# Nanobody variants against peptide methionine sulfoxide reductase

The starting design is a 120-residue nanobody (VHH) that lies against peptide methionine sulfoxide reductase using CDR2, CDR3 and one face of its framework.

Target sequence: MPGTMTAGGKTLPSIQATFEDALAKLPDGDIDGHFGNRPWGVTVKRSEDGKRIWLYGEELSGTDIVSFNLYRLAGPGPILKPCEMSSAKVIEFVLGFVPSTAKAASRP

Starting design: QWQLVESGGGLVQAGGSLRLSCTASGFTVSDYAMGWYRQTAGNEREWVALIFSSGNIVYADSVKGRFTISRDNAKNTVYLQMNSLKPEDTAVYYCTAADLNGPDGLAEYWGQGTPVTVSS

Numbering runs sequentially along each chain and follows no antibody scheme. Binder residues Y37, L50, A98, L100, L106 and E108 gather around target I15, near the start of a helix. CDR2 meets a second helical stretch at target I91, E92 and L95, and binder L100 bridges the two patches.

All structures and binding effects here are computed predictions, and none has been measured. Each candidate is made from the working design, the best so far, and compared with it.

## Candidate 1: L100F and E108F

With L100F and E108F, both in CDR3, the nanobody is far less likely to bind, by the model. Originally, L100 nestles among target I15, A88 and I91, while E108 lies against target S14 and I15 and hydrogen-bonds to the I15 backbone. The candidate cannot be placed reliably, and this result does not separate the two edits. Neither is kept.

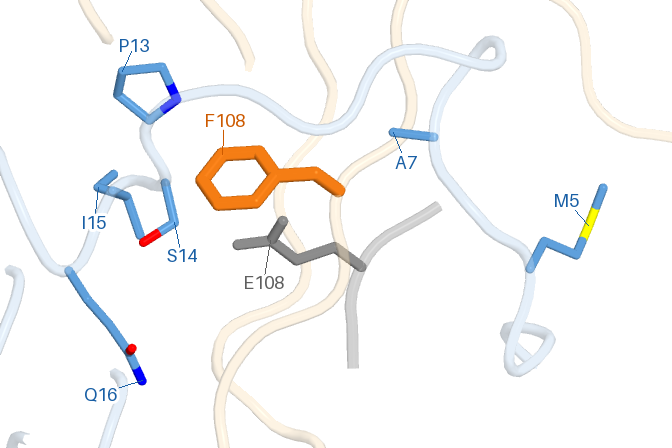
E108F near target P13, S14, I15 and Q16, with the old side chain in gray, the new one in orange and target residues in blue. Each close-up shows one of several predicted models, with close polar atoms joined by dashes; the text counts only contacts that most of the models share.

## Candidate 2: N101D

N101D, in CDR3, is predicted to boost binding. The asparagine only grazes target S86, S87 and A88, whereas the aspartate settles against S86 and S87 and hydrogen-bonds to the backbone of S87 and A88. A helix begins here, and its exposed backbone NH groups probably favor a negative carboxylate over a neutral amide. This candidate becomes the working design.

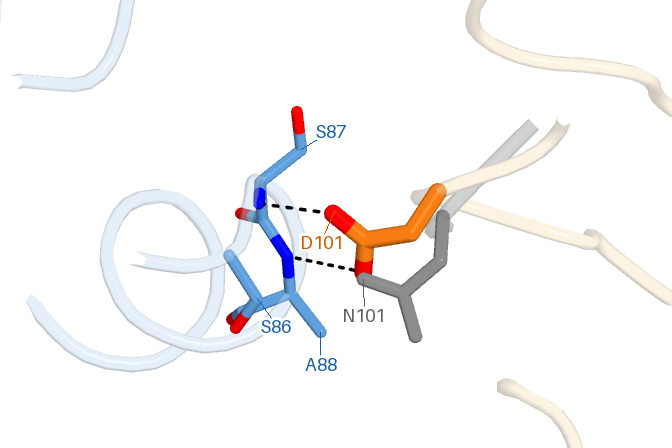
N101D beside target S86, S87 and A88.

## Candidate 3: E108F

On its own, the CDR3 edit E108F is predicted to diminish binding sharply. The glutamate touches target S14 and hydrogen-bonds to the I15 backbone, which a phenyl ring cannot do. No dependable pose emerges, so blaming that lost bond is an inference. The working design keeps E108.

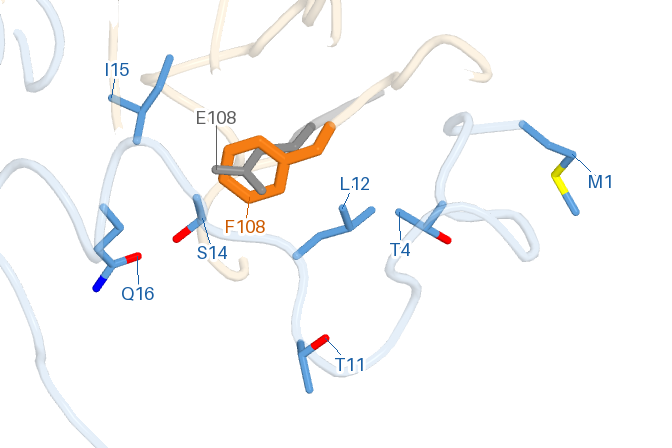
E108F with target T11, L12, S14, I15 and Q16.

## Candidate 4: L100E

The candidate carrying L100E in CDR3 is predicted to bind much more weakly. The leucine rests on nonpolar target I15, A88 and I91, and its backbone hydrogen-bonds to target S87. The new complex is too uncertain to read, but burying a charge in that greasy patch is likely to be costly. The edit is dropped.

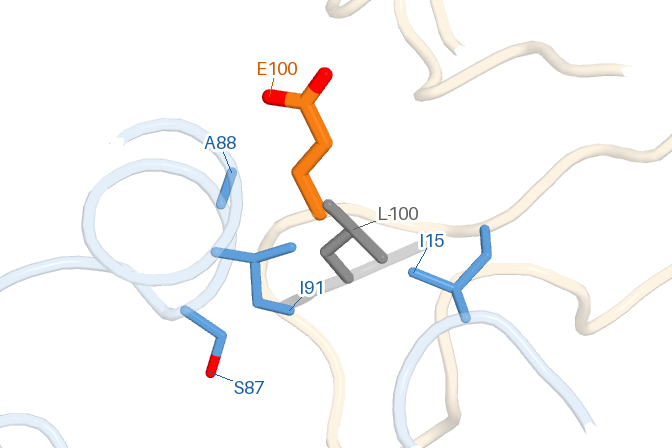
L100E laid onto the earlier design's pose, with target I15, S87, A88 and I91.

## Candidate 5: L106F

L106F, in CDR3, makes the nanobody more likely to bind, by the model. Leucine contacts target I15 and Q16, while phenylalanine contacts Q16 and I91, suggesting that the larger ring helps by spanning the two helices. Elsewhere, binder W47 gains contact with target L95, and binder N56 with target E92. L106F joins N101D in the working design.

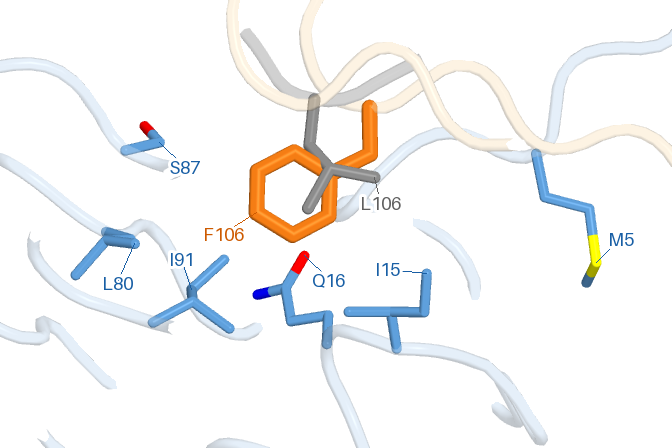
L106F among target I15, Q16, L80, S87 and I91.

## Candidate 6: V58P and A98M

Together, V58P in CDR2 and A98M in CDR3 give a candidate predicted to bind more tightly. Proline lies against target L95, as valine does. Methionine makes full contact with target I15, which alanine scarcely reaches. Binder Y37 and L50 lose their contact with I15 as F106 gains it, and binder N56 meets target F35. Better filling around I15 may explain the gain, though the proline could also contribute. Both edits are carried forward.

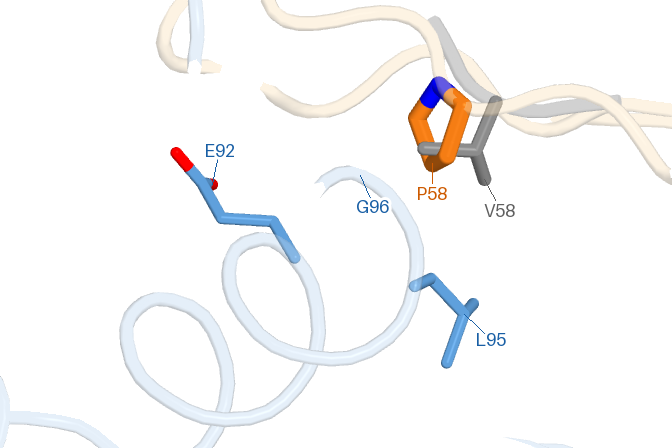
V58P beside target E92, L95 and G96.

## Candidate 7: M98S

M98S, in CDR3, is predicted to diminish binding. Serine still touches target I15, and binder L50 and F52 now do too, but a small polar group probably covers isoleucine less well than methionine. Binder D101 also loses its close fit with target S87 and its hydrogen bond to the A88 backbone. M98 stays.

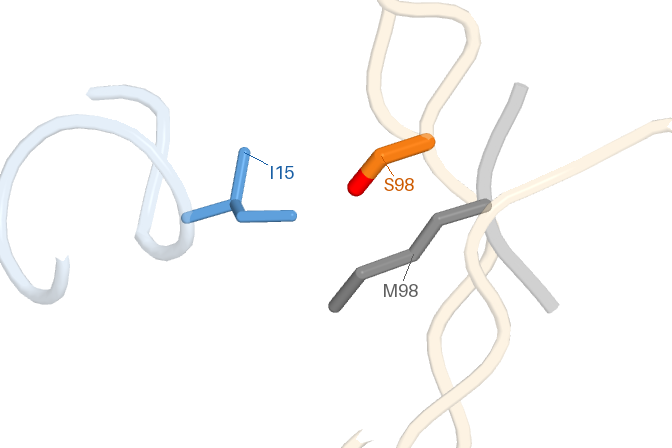
M98S next to target I15.

## Candidate 8: L100H

With L100H in CDR3, the model finds binding far less likely. Where leucine bridges target I15, A88 and I91, histidine merely brushes S87. The nanobody shifts, and binder D101 loses its hydrogen bond to the backbone of target A88. The more polar ring seems a poor match for this nonpolar patch, and L100 is retained.

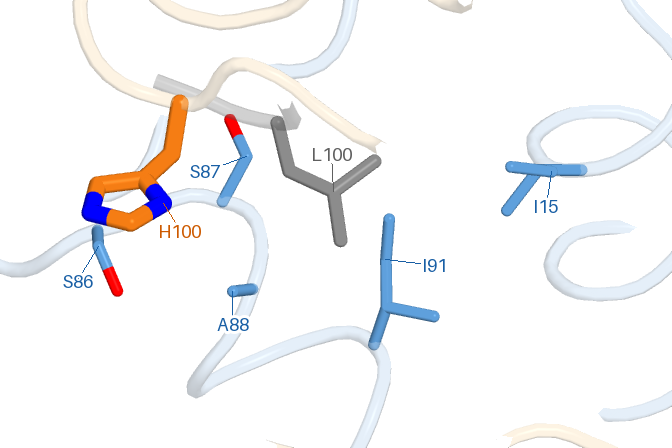
L100H with target I15, S86, S87, A88 and I91.

## Candidate 9: P58Q and F106V

Combining P58Q in CDR2 with F106V in CDR3 is predicted to diminish binding greatly. Glutamine keeps the proline's contact with target L95. Phenylalanine spans target P13, I15, Q16 and I91, but the shorter valine reaches only P13. That lost coverage is a plausible cause, although neither edit is tested alone. Both are discarded.

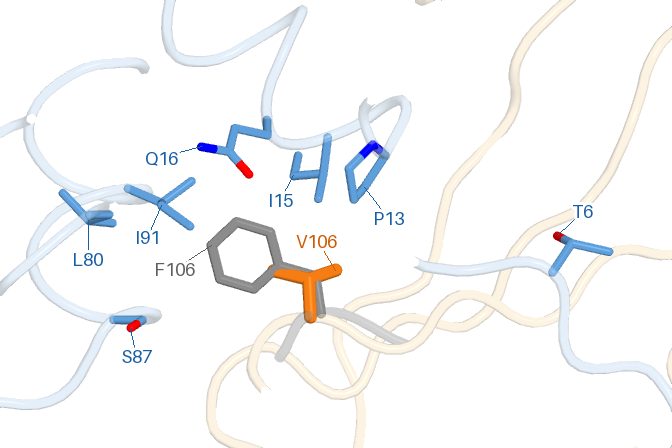
F106V among target P13, I15, Q16 and I91.

## Candidate 10: E108F

Applied to the current working design, E108F again gives a candidate predicted to bind far more weakly. Here the glutamate sits against target P13 and S14 and hydrogen-bonds to the backbone of S14 and I15. With phenylalanine there is no trustworthy placement, so the gains elsewhere apparently cannot make up for the glutamate. The edit is set aside.

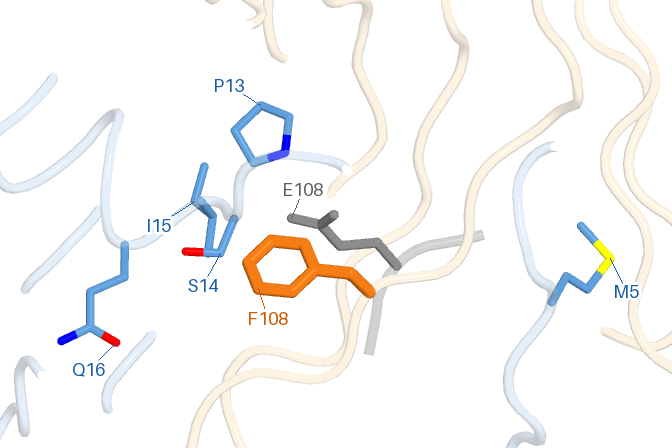
E108F near target M5, P13, S14, I15 and Q16.

## Candidate 11: L50K and F52M

The CDR2 edits L50K and F52M leave the nanobody much less likely to bind, by the model. L50 only skims target I15 and L95, while F52 presses against target A88, I91 and E92. The candidate's pose is uncertain. A lysine charge near nonpolar surface, the loss of the aromatic ring, or both could be responsible. The working design is unchanged.

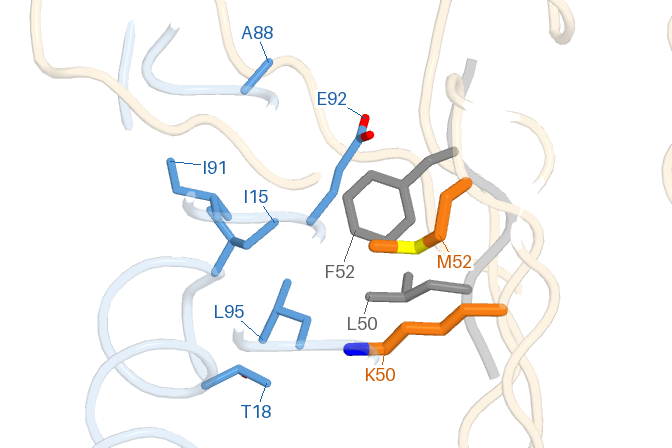
L50K and F52M with target I15, T18, A88, I91, E92 and L95.

## Candidate 12: D104E

D104E, in CDR3, leaves predicted binding about the same. The aspartate has no lasting contact with the target, and the longer glutamate just grazes target G8. Keeping the charge at such a peripheral position probably changes little. D104 remains.

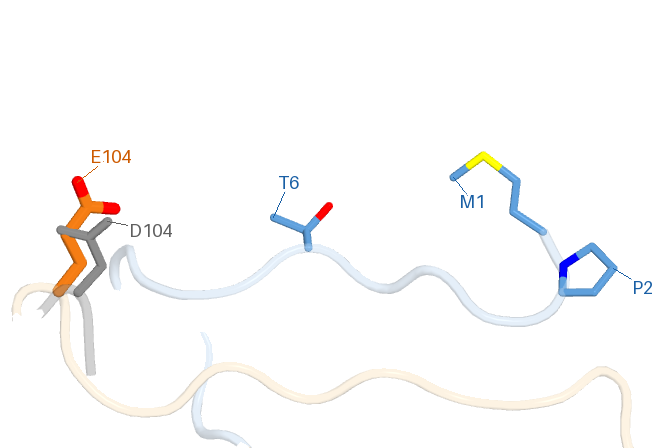
D104E with target M1, P2 and T6.

## Candidate 13: M98A and F106P

The candidate with M98A and F106P, both in CDR3, is predicted to bind more weakly. Alanine, like methionine, touches target I15. Proline gives up the phenylalanine's contacts with target P13, I15, Q16 and I91 for a faint one with G9, and the nanobody moves. Lost bulk or a constrained loop may be the cause, but the edits cannot be separated. Neither is adopted.

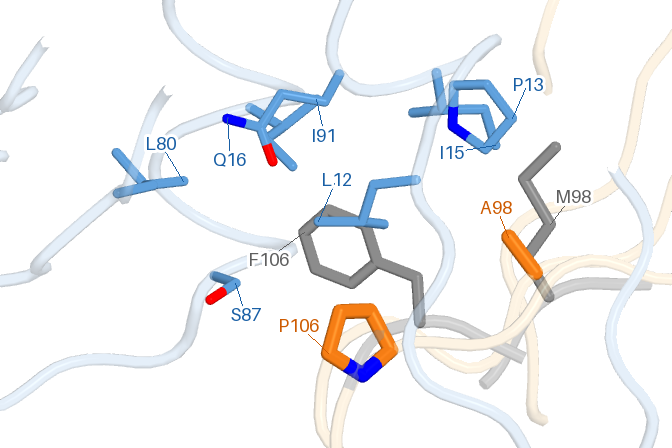
M98A and F106P among target P13, I15, Q16 and I91.

## Candidate 14: M98L

With M98L in CDR3, the nanobody is about as likely to bind, by the model. Leucine takes over the methionine's contact with target I15. Set beside the serine result, this suggests that the position favors nonpolar bulk, with no special need for sulfur. The working design keeps M98.

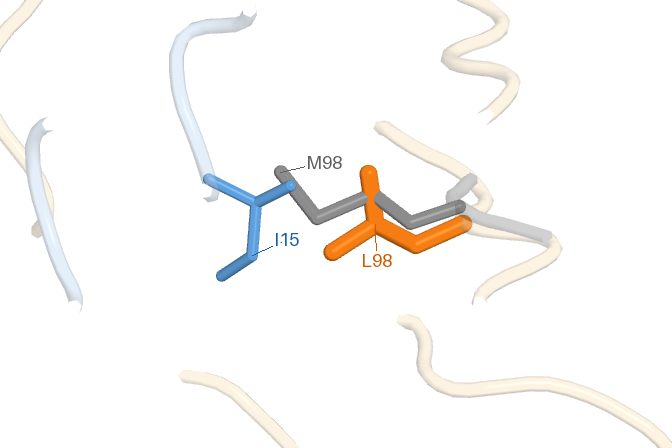
M98L next to target I15.

## Candidate 15: D101S

D101S, in CDR3, is predicted to diminish binding. Aspartate fits against target S86 and S87 and hydrogen-bonds to the backbone of S87 and A88, whereas serine holds no stable contact. Binder L100 also parts from target I91, and binder F106 from target Q16. Like asparagine, serine lacks the charge that appears to suit this helix end. D101 stays.

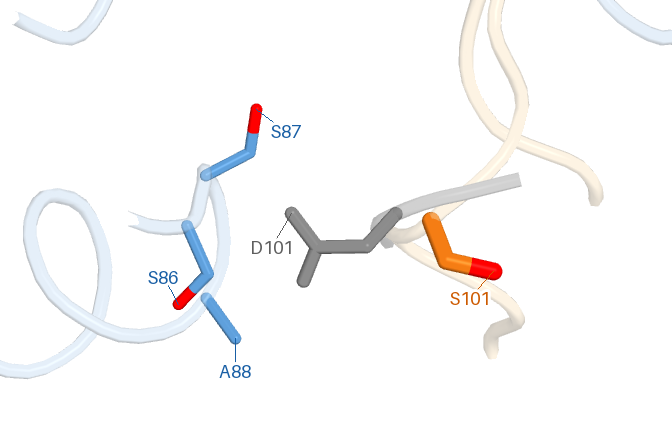
D101S beside target S86, S87 and A88.

## Candidate 16: E108D

The CDR3 edit E108D yields a candidate predicted to bind much more weakly. Aspartate still touches target P13 and hydrogen-bonds to the S14 backbone, but it loses the close fit against S14 and the bond to the I15 backbone. The pose changes, and binder D101 loses its bond to the backbone of target A88. Since the charge is unchanged, glutamate's extra reach seems to matter. The edit is not kept.

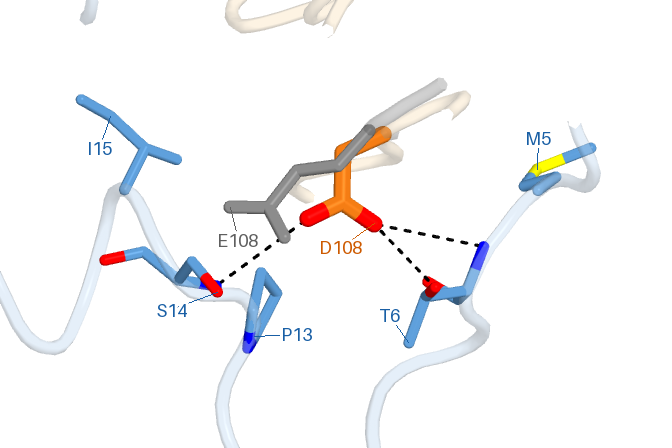
E108D near target M5, T6, P13, S14 and I15.

## The design with V58P, A98M, N101D and L106F

Candidate 6 is the best of the series and is predicted to bind far more tightly than the starting design, with a confidently modelled interface.

Final design: QWQLVESGGGLVQAGGSLRLSCTASGFTVSDYAMGWYRQTAGNEREWVALIFSSGNIPYADSVKGRFTISRDNAKNTVYLQMNSLKPEDTAVYYCTAMDLDGPDGFAEYWGQGTPVTVSS

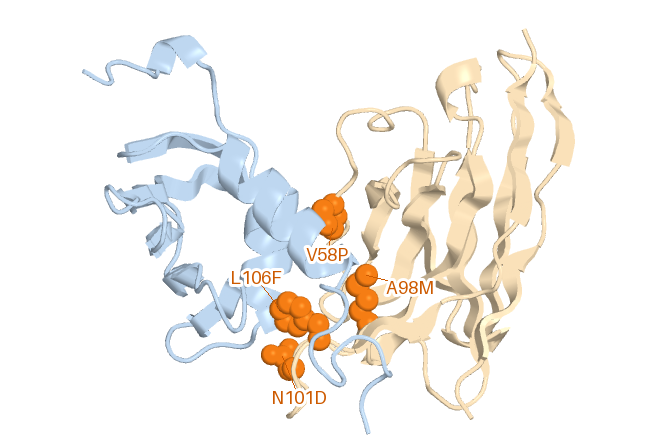
The whole final complex, with the target in pale blue, the binder in pale orange and the side chains that differ from the start as orange spheres.

## What this target wants from a binder

The predictions favor a nonpolar core over target I15 and I91, flanked by acidic side chains that hydrogen-bond to the backbone where each helix begins. In the binder, that means leucine at 100, phenylalanine at 106 and methionine or leucine at 98, with aspartate at 101 for target S87 and A88 and glutamate at 108 for target S14 and I15.

Around this core, binder F52 covers target A88, I91 and E92, and binder P58 and W47 cover target L95. Binder S54 and Y37 hydrogen-bond to target E92 and T18, respectively. None of these supporting positions is tested alone.

The predictions disfavor a charged or polar residue at binder position 100, a shorter or aromatic one at 108, a neutral one at 101 and serine at 98. Shrinking F106, replacing F52 or putting a charge at 50 also looks risky, though that evidence comes mainly from paired edits.